Designing a nanobody against a fungal ACB domain

This site on an ACB domain-containing protein from Agaricomycotina posed a mixed chemical problem. One part offered aromatic rings, which call for nonpolar partners, while another offered polar side chains, a negative charge and backbone groups available for hydrogen bonding.

Target sequence: MSAFDKAVAIVKALPADGPTKPTQDQQLEFYGLFKQANEGDCTGPAPGAFNFTAKYKYNAWKKLEGMSKDDAKAKYVALLKSMLEKADDADSKKALEELSA

Starting nanobody: QVQLVESGGGLVQPGGSLRLSCVASGFSISDPSVDPMGWFRQAPGKEREGLSLIYISDGGKTSYSDSVKGRFTISRDNAKNTVYLQMNSLKPEDTAVYYCVAPLRIRGRFYIYWGQGTQVTVSS

Co-folded model of the target and the binder:
């Protein structure tokens, strides 16, 4: 498994109410990086102005235009590492070990 | 505590006008973390429909749905912490509950706050 594949699995497994819960800004950043890493640049039409959640997601991906897939993967892993290193709990330390294995 | 309170609804004849007010408390409508604010409505048996938005950070840009463009005008008064919807040339199809909305970003999270709504009835 690549470091990126491990990181995606860890992010999906993060508890909704745990001490390592990402902020909504971090969730959007993970989303944008995931889309850029797997699909490249955002090419779809912007969602309607009244769909606030879809616009936040679209913008999080669109702002990464021009970033290579490999750079997006590296940034995804780095964001997760930074978040886990700031948390001081057993689950975060275990996740850091798994990411580095 | 964040609260939005709408007022100004009522009964009006077709072709008439109303001005709705949305008074915000618990945050400043001029704070960039509040971007945009706006109005939706919901008629009986229908889904909530977006009507108009006003942006702080984009030079005060406004936008309108096609159904109200040219008839409705959104505005704000920062000193009163209030957003308005001026509704002209009202039609029976405009009969609905009108809601003020504010998406807020608070400590890295976003929330969508709604008022309780004000009834507008356009009838002969």
């Amino acid at each position: 498994m690549s470091a990126f594949d491990k990181a995606v699995a860890i992010v999906k497994a993060l508890p909704a109410d745990g001490p390592t819960k990402p902020t909504q800004d971090q969730q959007l950043e993970f989303y944008g990086l995931f889309k850029q890493a797997n699909e490249g640049d955002c090419t779809g039409p912007a969602p309607g102005a009244f769909n606030f959640t879809a616009k936040y997601k679209y913008n999080a991906w669109k702002k990464l235009e021009g970033m290579s897939k490999d750079d997006a993967k590296a940034k995804y892993v780095a964001l997760l590492k930074s978040m886990l290193e700031k948390a001081d709990d057993a689950d975060s330390k275990k996740a850091l070990e798994e990411l580095s294995a | 505590q964040v609260q939005l309170v709408e007022s100004g609804g009522g009964l009006v004849q077709p072709g008439g006008s109303l001005r709705l007010s949305c008074v915000a408390s618990g945050f400043s409508i001029s704070d960039p973390s509040v971007d945009p604010m706006g109005w939706f409505r919901q008629a009986p048996g229908k889904e909530r429909e977006g009507l108009s938005l006003i942006y702080i950070s984009d030079g005060g840009k406004t936008s309108y749905s096609d159904s109200v463009k040219g008839r409705f005008t959104i505005s704000r008064d920062n000193a009163k912490n209030t957003v308005y919807l001026q509704m002209n040339s009202l039609k029976p199809e405009d009969t609905a509950v009108y809601y003020c909305v504010a998406p807020l970003r608070i400590r890295g999270r976003f929330y969508i706050y709604w008022g309780q709504g004000t009834q507008v009835t356009v009838s002969s």

All structures and all gains or losses in binding were computed, and none was checked by experiment. Residues are numbered sequentially along each chain, without an antibody numbering scheme.

In the starting model, binder residues P36, F40, L53, V101, P103 and I112 surrounded target F52, while part of CDR3 ran alongside target Q24 and D25. Each variant carried mutations in the binder and was compared with the reference, the best design up to that point, from which it was made.

1. P36F replaced a CDR1 proline that rested against target F52. The variant ranked worse and was dropped. It yielded no reliable model of the complex, so contacts could not explain the result.

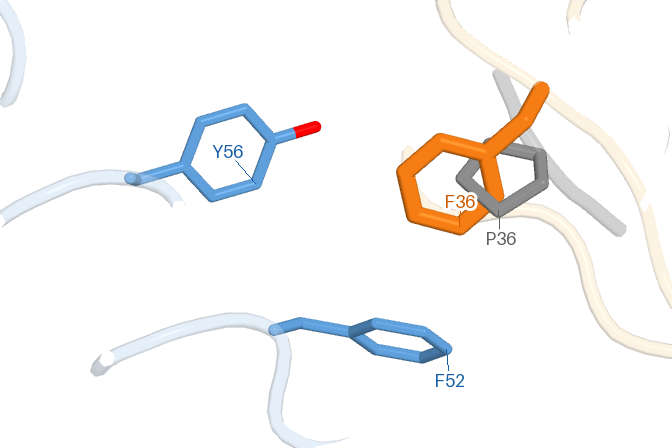
P36F near target F52 and Y56, with the old side chain in gray, the new one in orange and target residues in blue. Here and below, any dashes link polar atoms that lie close in one sampled model; a bond that most other predictions lack is treated as absent in the text.

2. R109N shortened a CDR3 side chain that lay against target Q24. Predicted affinity was higher, and this variant became the reference. The asparagine touched target T23 and Q24 and formed a hydrogen bond to the Q24 backbone. A compact amide probably suited this polar stretch better than a long, flexible arginine.

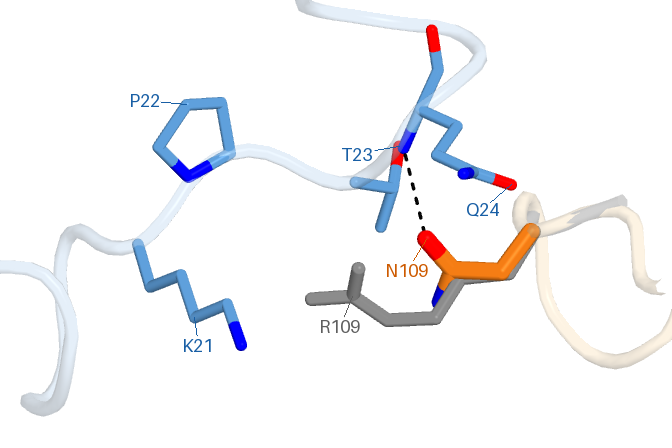
R109N beside target K21, P22, T23 and Q24.

3. L53F, R107L and N109Y were made together. In CDR2, L53 had contacted target A49, F50 and F52; in CDR3, R107 had grazed target T23 and N109 had bonded to the target Q24 backbone. The variant ranked far worse and was discarded. With no dependable bound structure, the mutations' effects could not be separated.

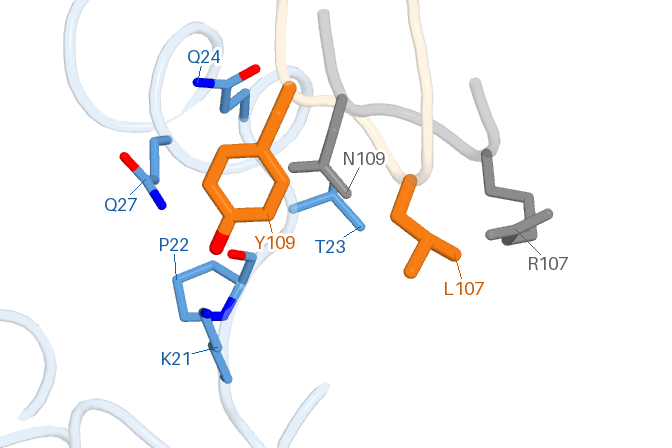
N109Y and R107L overlaid on the reference pose, near target K21 to Q24 and Q27.

4. L53M, N109L and F110Y altered the leucine beside target F50 and F52, the asparagine bonded to target Q24, and a CDR3 phenylalanine touching target Q24 and Y56. The combination was predicted to weaken binding greatly, and the reference stood. No trustworthy pose emerged. Leucine cannot make side-chain hydrogen bonds, which may have contributed.

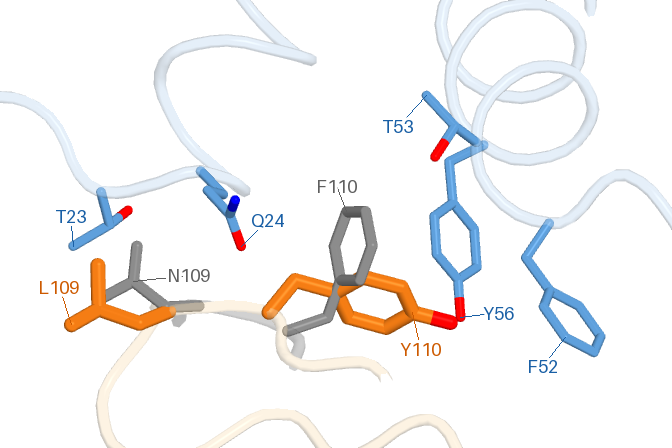
F110Y and N109L overlaid on the reference pose, near target T23, Q24, F52 and Y56.

5. P103V exchanged a CDR3 proline that bordered target F52. It outperformed the reference in silico and was carried forward with R109N. Valine touched the same target residue, so no new partner explained the gain. Its branched shape, or release of the proline's backbone constraint, may have improved the fit.

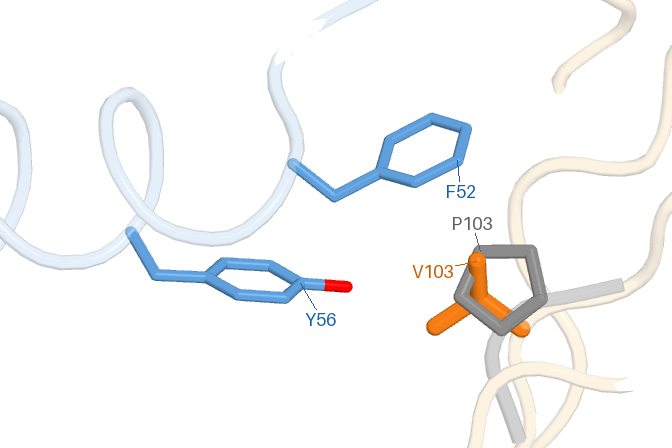
P103V beside target F52 and Y56.

6. D35Y, V101D and N109M changed a CDR1 aspartate that brushed target Y56, a CDR3 valine against target F52, and the asparagine bonded to target Q24. Predicted affinity was far lower, and none was kept. The complex could not be modelled reliably. Placing a charge against the nonpolar F52 ring was a plausible cost, but was never tested alone.

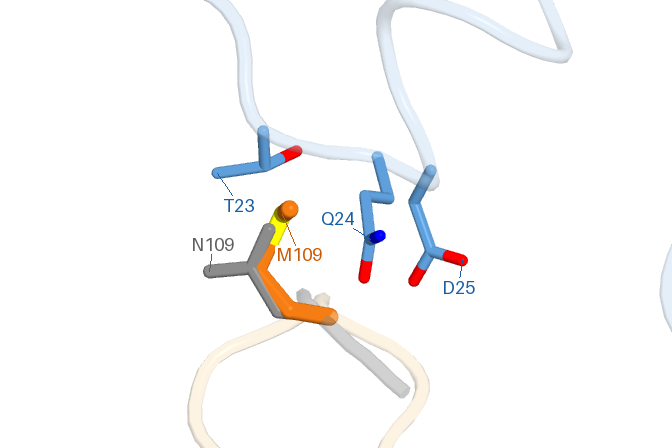
N109M overlaid on the reference pose, near target T23, Q24 and D25.

7. L53F, now alone, enlarged the leucine that met target A49, F50 and F52. It ranked far worse, so leucine stayed. The ring lost target A49, while binder F40 lost target F50 and binder V101 lost target F52. Binder Y55 gained a hydrogen bond to the target A49 backbone and contact with target K55, and binder F110 reached target L28. The larger residue apparently disturbed packing that mattered more than these additions.

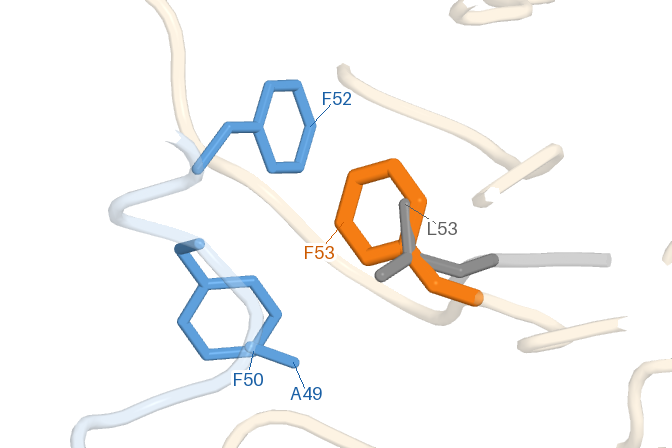
L53F among target A49, F50 and F52.

8. F110I removed a ring that touched target Q24 and Y56, at a position whose backbone also bonded to Q24. Predicted affinity was essentially unchanged, and the reference was retained. Isoleucine preserved that bond and the Y56 contact, although both it and binder N109 lost packing against Q24. The ring itself seemed dispensable.

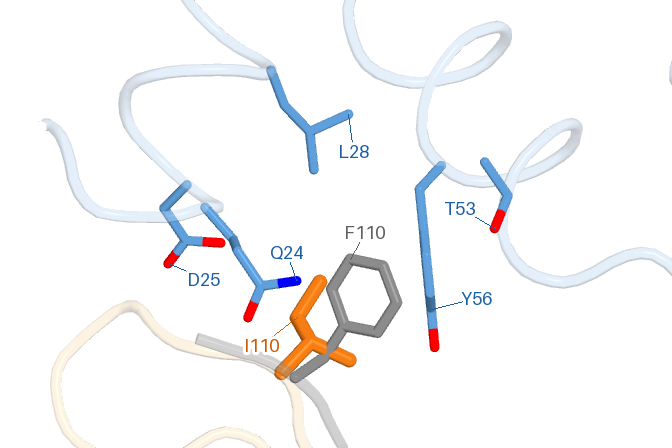
F110I near target Q24, L28 and Y56.

9. L53Y, V103Y and F110Y put tyrosines at two positions flanking target F52 and one facing target Q24 and Y56. The variant underperformed severely in silico and was set aside. It gave no credible pose, so crowding around F52 remained only a possible explanation.

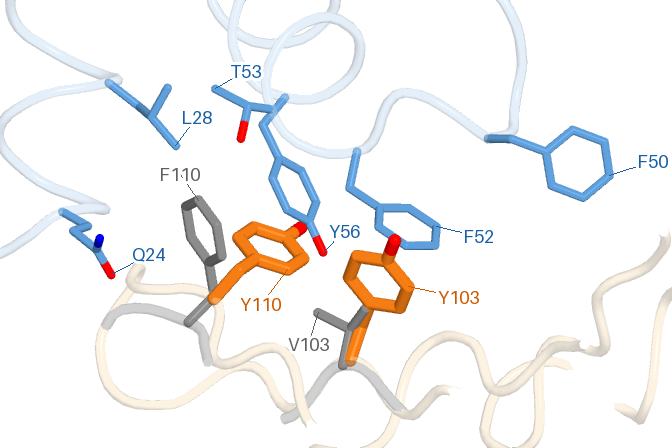
F110Y and V103Y overlaid on the reference pose, near target Q24, F50, F52 and Y56.

10. V103I, G108L and F110Y changed the valine on target F52, a CDR3 glycine whose backbone paired with those of target Q24 and D25, and the phenylalanine on target Q24 and Y56. They were predicted to impair binding greatly and were rejected. I103 touched target F52 and Y56, but L108 kept only the D25 backbone bond, and binder R105 lost its salt bridge to D25. A side chain in place of glycine may have displaced the loop, although the other mutations could have contributed.

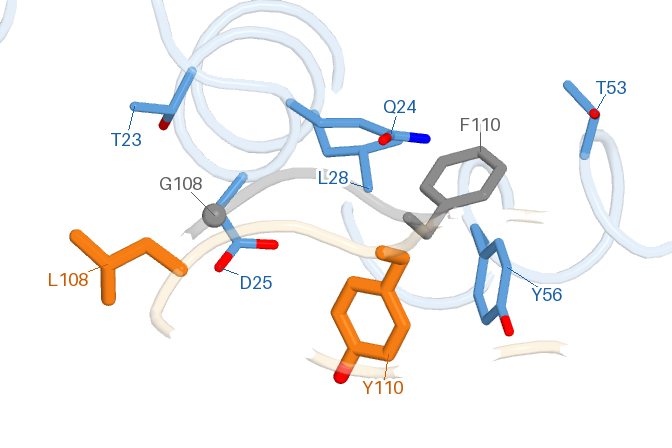
F110Y and G108L near target T23, Q24, D25 and Y56.

11. L53I, G108E and F110Y replaced the leucine on target A49, F50 and F52, the glycine paired with target Q24 and D25, and the phenylalanine beside target Y56. The variant ranked worse, leaving the reference in place. I53 retained the leucine's partners and Y110 reached target L28. E108 leaned on target T23 and D25 but lost the Q24 backbone bond, as L108 had. That loss and repulsion from D25 were possible causes, neither isolated here.

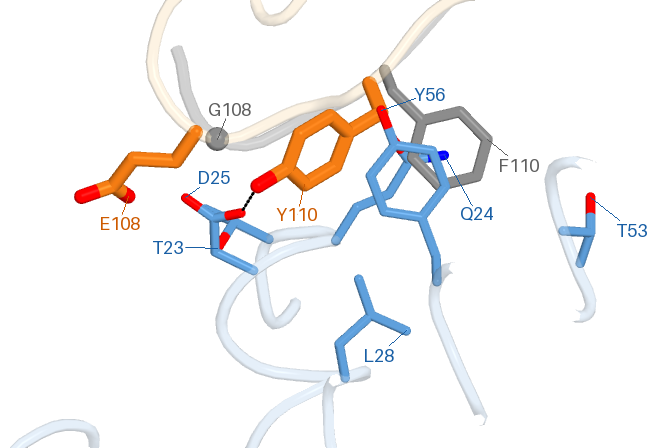
F110Y and G108E near target T23, Q24, D25, L28 and Y56.

12. S30N changed a CDR1 serine with no lasting contact to the target. The variant ranked about the same and was not adopted. Asparagine also stayed clear of the target, which probably explained the indifference.

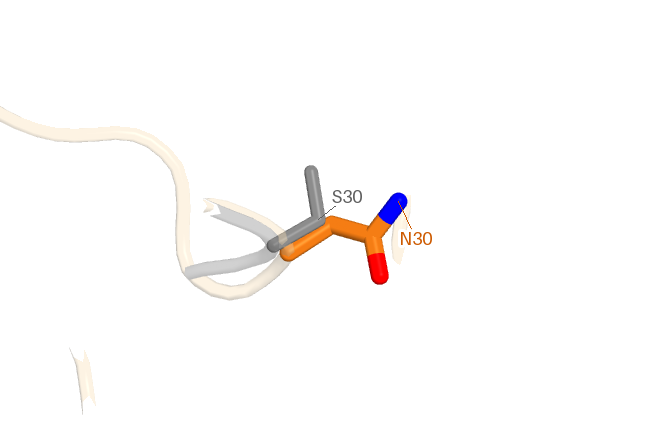
S30N, with no target residue close enough to be drawn.

13. L53W substituted tryptophan for the leucine against target A49, F50 and F52. Predicted affinity was much lower, and leucine was retained. Tryptophan kept those partners and bonded to the A49 backbone, while binder Y55 and F110 gained the same contacts as with L53F. However, binder P36 lost target F52, and binder F40 lost both F50 and F52. A bulky ring again seemed to pry its neighbours away from the target.

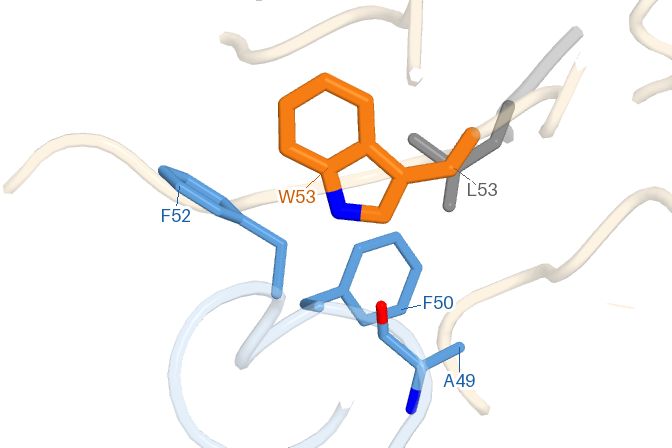
L53W among target A49, F50 and F52.

14. P36Y, Y55D and F110I changed the proline on target F52, a CDR2 tyrosine without a persistent target contact, and the phenylalanine on target Q24 and Y56. The set was predicted to improve binding and became the reference. Y36 spanned target F52, K55 and Y56, and binder D35 gained a hydrogen bond to Y56. I110 kept the old contacts and D55 made none, while binder L53 lost target A49 and binder N109 lost packing against target Q24. The broader CDR1 contact may have helped, but no single mutation could be credited. Since P36F had ranked worse, any benefit of tyrosine presumably depended on its hydroxyl or on the surrounding mutations.

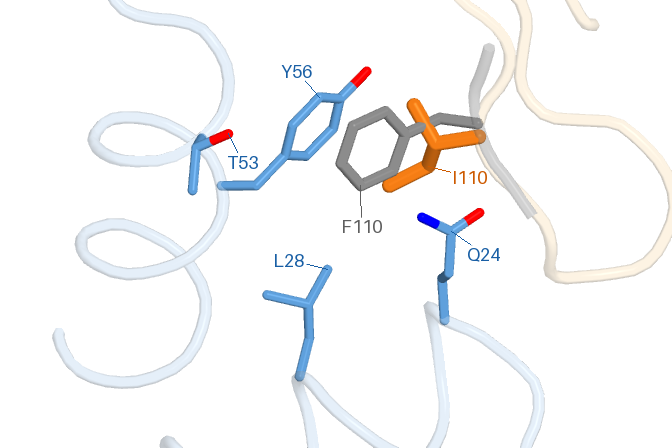
F110I near target Q24, L28, T53 and Y56.

15. M37V shortened a CDR1 methionine that did not steadily engage the target. Predicted binding was about level, and methionine stayed. Valine made no stable target contact either, suggesting little direct role for this position.

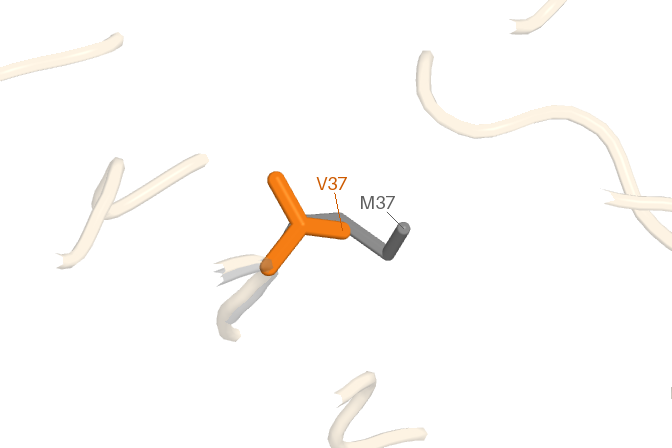
M37V, with no target residue near enough to be shown.

16. N109S trimmed the asparagine that touched target T23 and bonded to the target Q24 backbone. It was predicted to weaken binding and was dropped. Serine lost both interactions and only skimmed Q24. Although polar, it was probably too short to stand in for the amide.

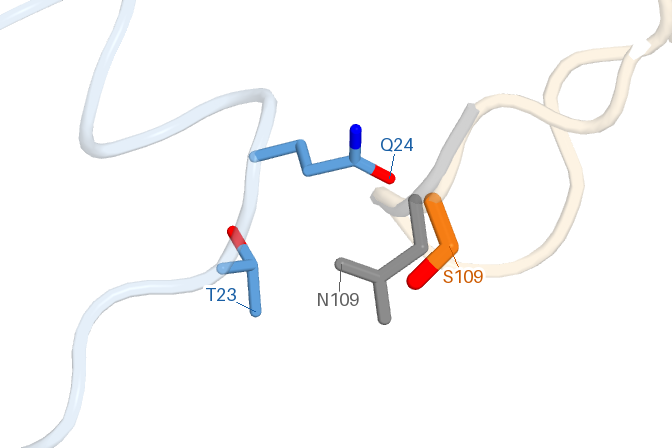
N109S beside target T23 and Q24.

17. Y36G removed the side chain lying across target F52, K55 and Y56. The variant underperformed in silico, so tyrosine was kept. Glycine held no regular contact with the target, and binder framework residue S65 lost its contact with target F50. Lost packing, perhaps with a looser CDR1, was the likely cause.

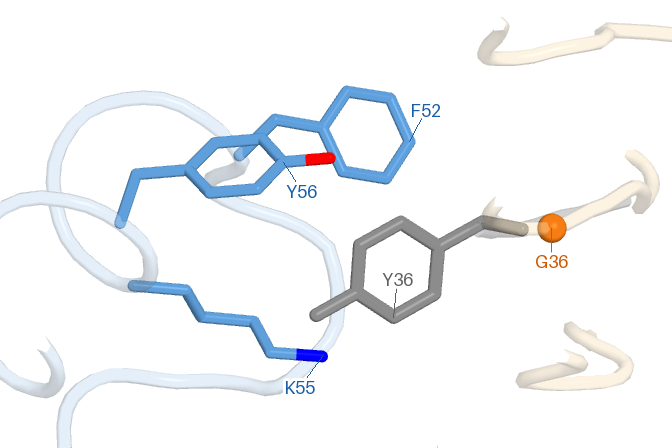
Y36G near target F52, K55 and Y56.

The best design overall was variant 14, which carried P36Y, Y55D, P103V, R109N and F110I. It ranked far better than the starting nanobody, and its interface was predicted with confidence.

Final sequence: QVQLVESGGGLVQPGGSLRLSCVASGFSISDPSVDYMGWFRQAPGKEREGLSLIDISDGGKTSYSDSVKGRFTISRDNAKNTVYLQMNSLKPEDTAVYYCVAVLRIRGNIYIYWGQGTQVTVSS

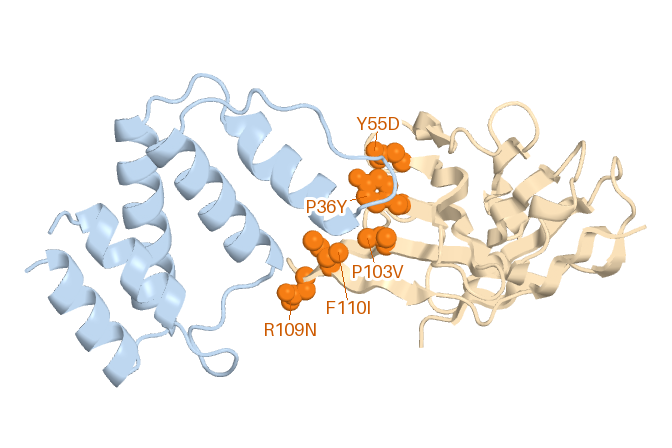
The final complex, with the target in pale blue, the binder in pale orange and side chains that differ from the start as orange spheres.

On the aromatic side of this target, the predictions favored a close nonpolar enclosure of F50 and F52, built mainly from binder Y36, F40, L53, V101 and V103. Valine was preferred to proline at position 103. Leucine was the best residue tried at 53, where aromatic replacements cost neighbouring contacts. At 36, tyrosine extended the interface to target K55 and Y56 and outranked glycine, although phenylalanine had been disfavored in the starting background.

On the polar side, the predictions favored asparagine at binder position 109, bonded to the target Q24 backbone. The best design also kept G108 paired with the target backbone and R105 in a salt bridge with target D25, while position 110 accepted either phenylalanine or isoleucine against target Y56. The clearest things to avoid were large rings at 53, glycine at 36 and serine at 109. A charge at 101, a side chain at 108 and tyrosine at 110 also appeared only in lower-ranked variants, but always alongside other mutations, so the case against each was less certain.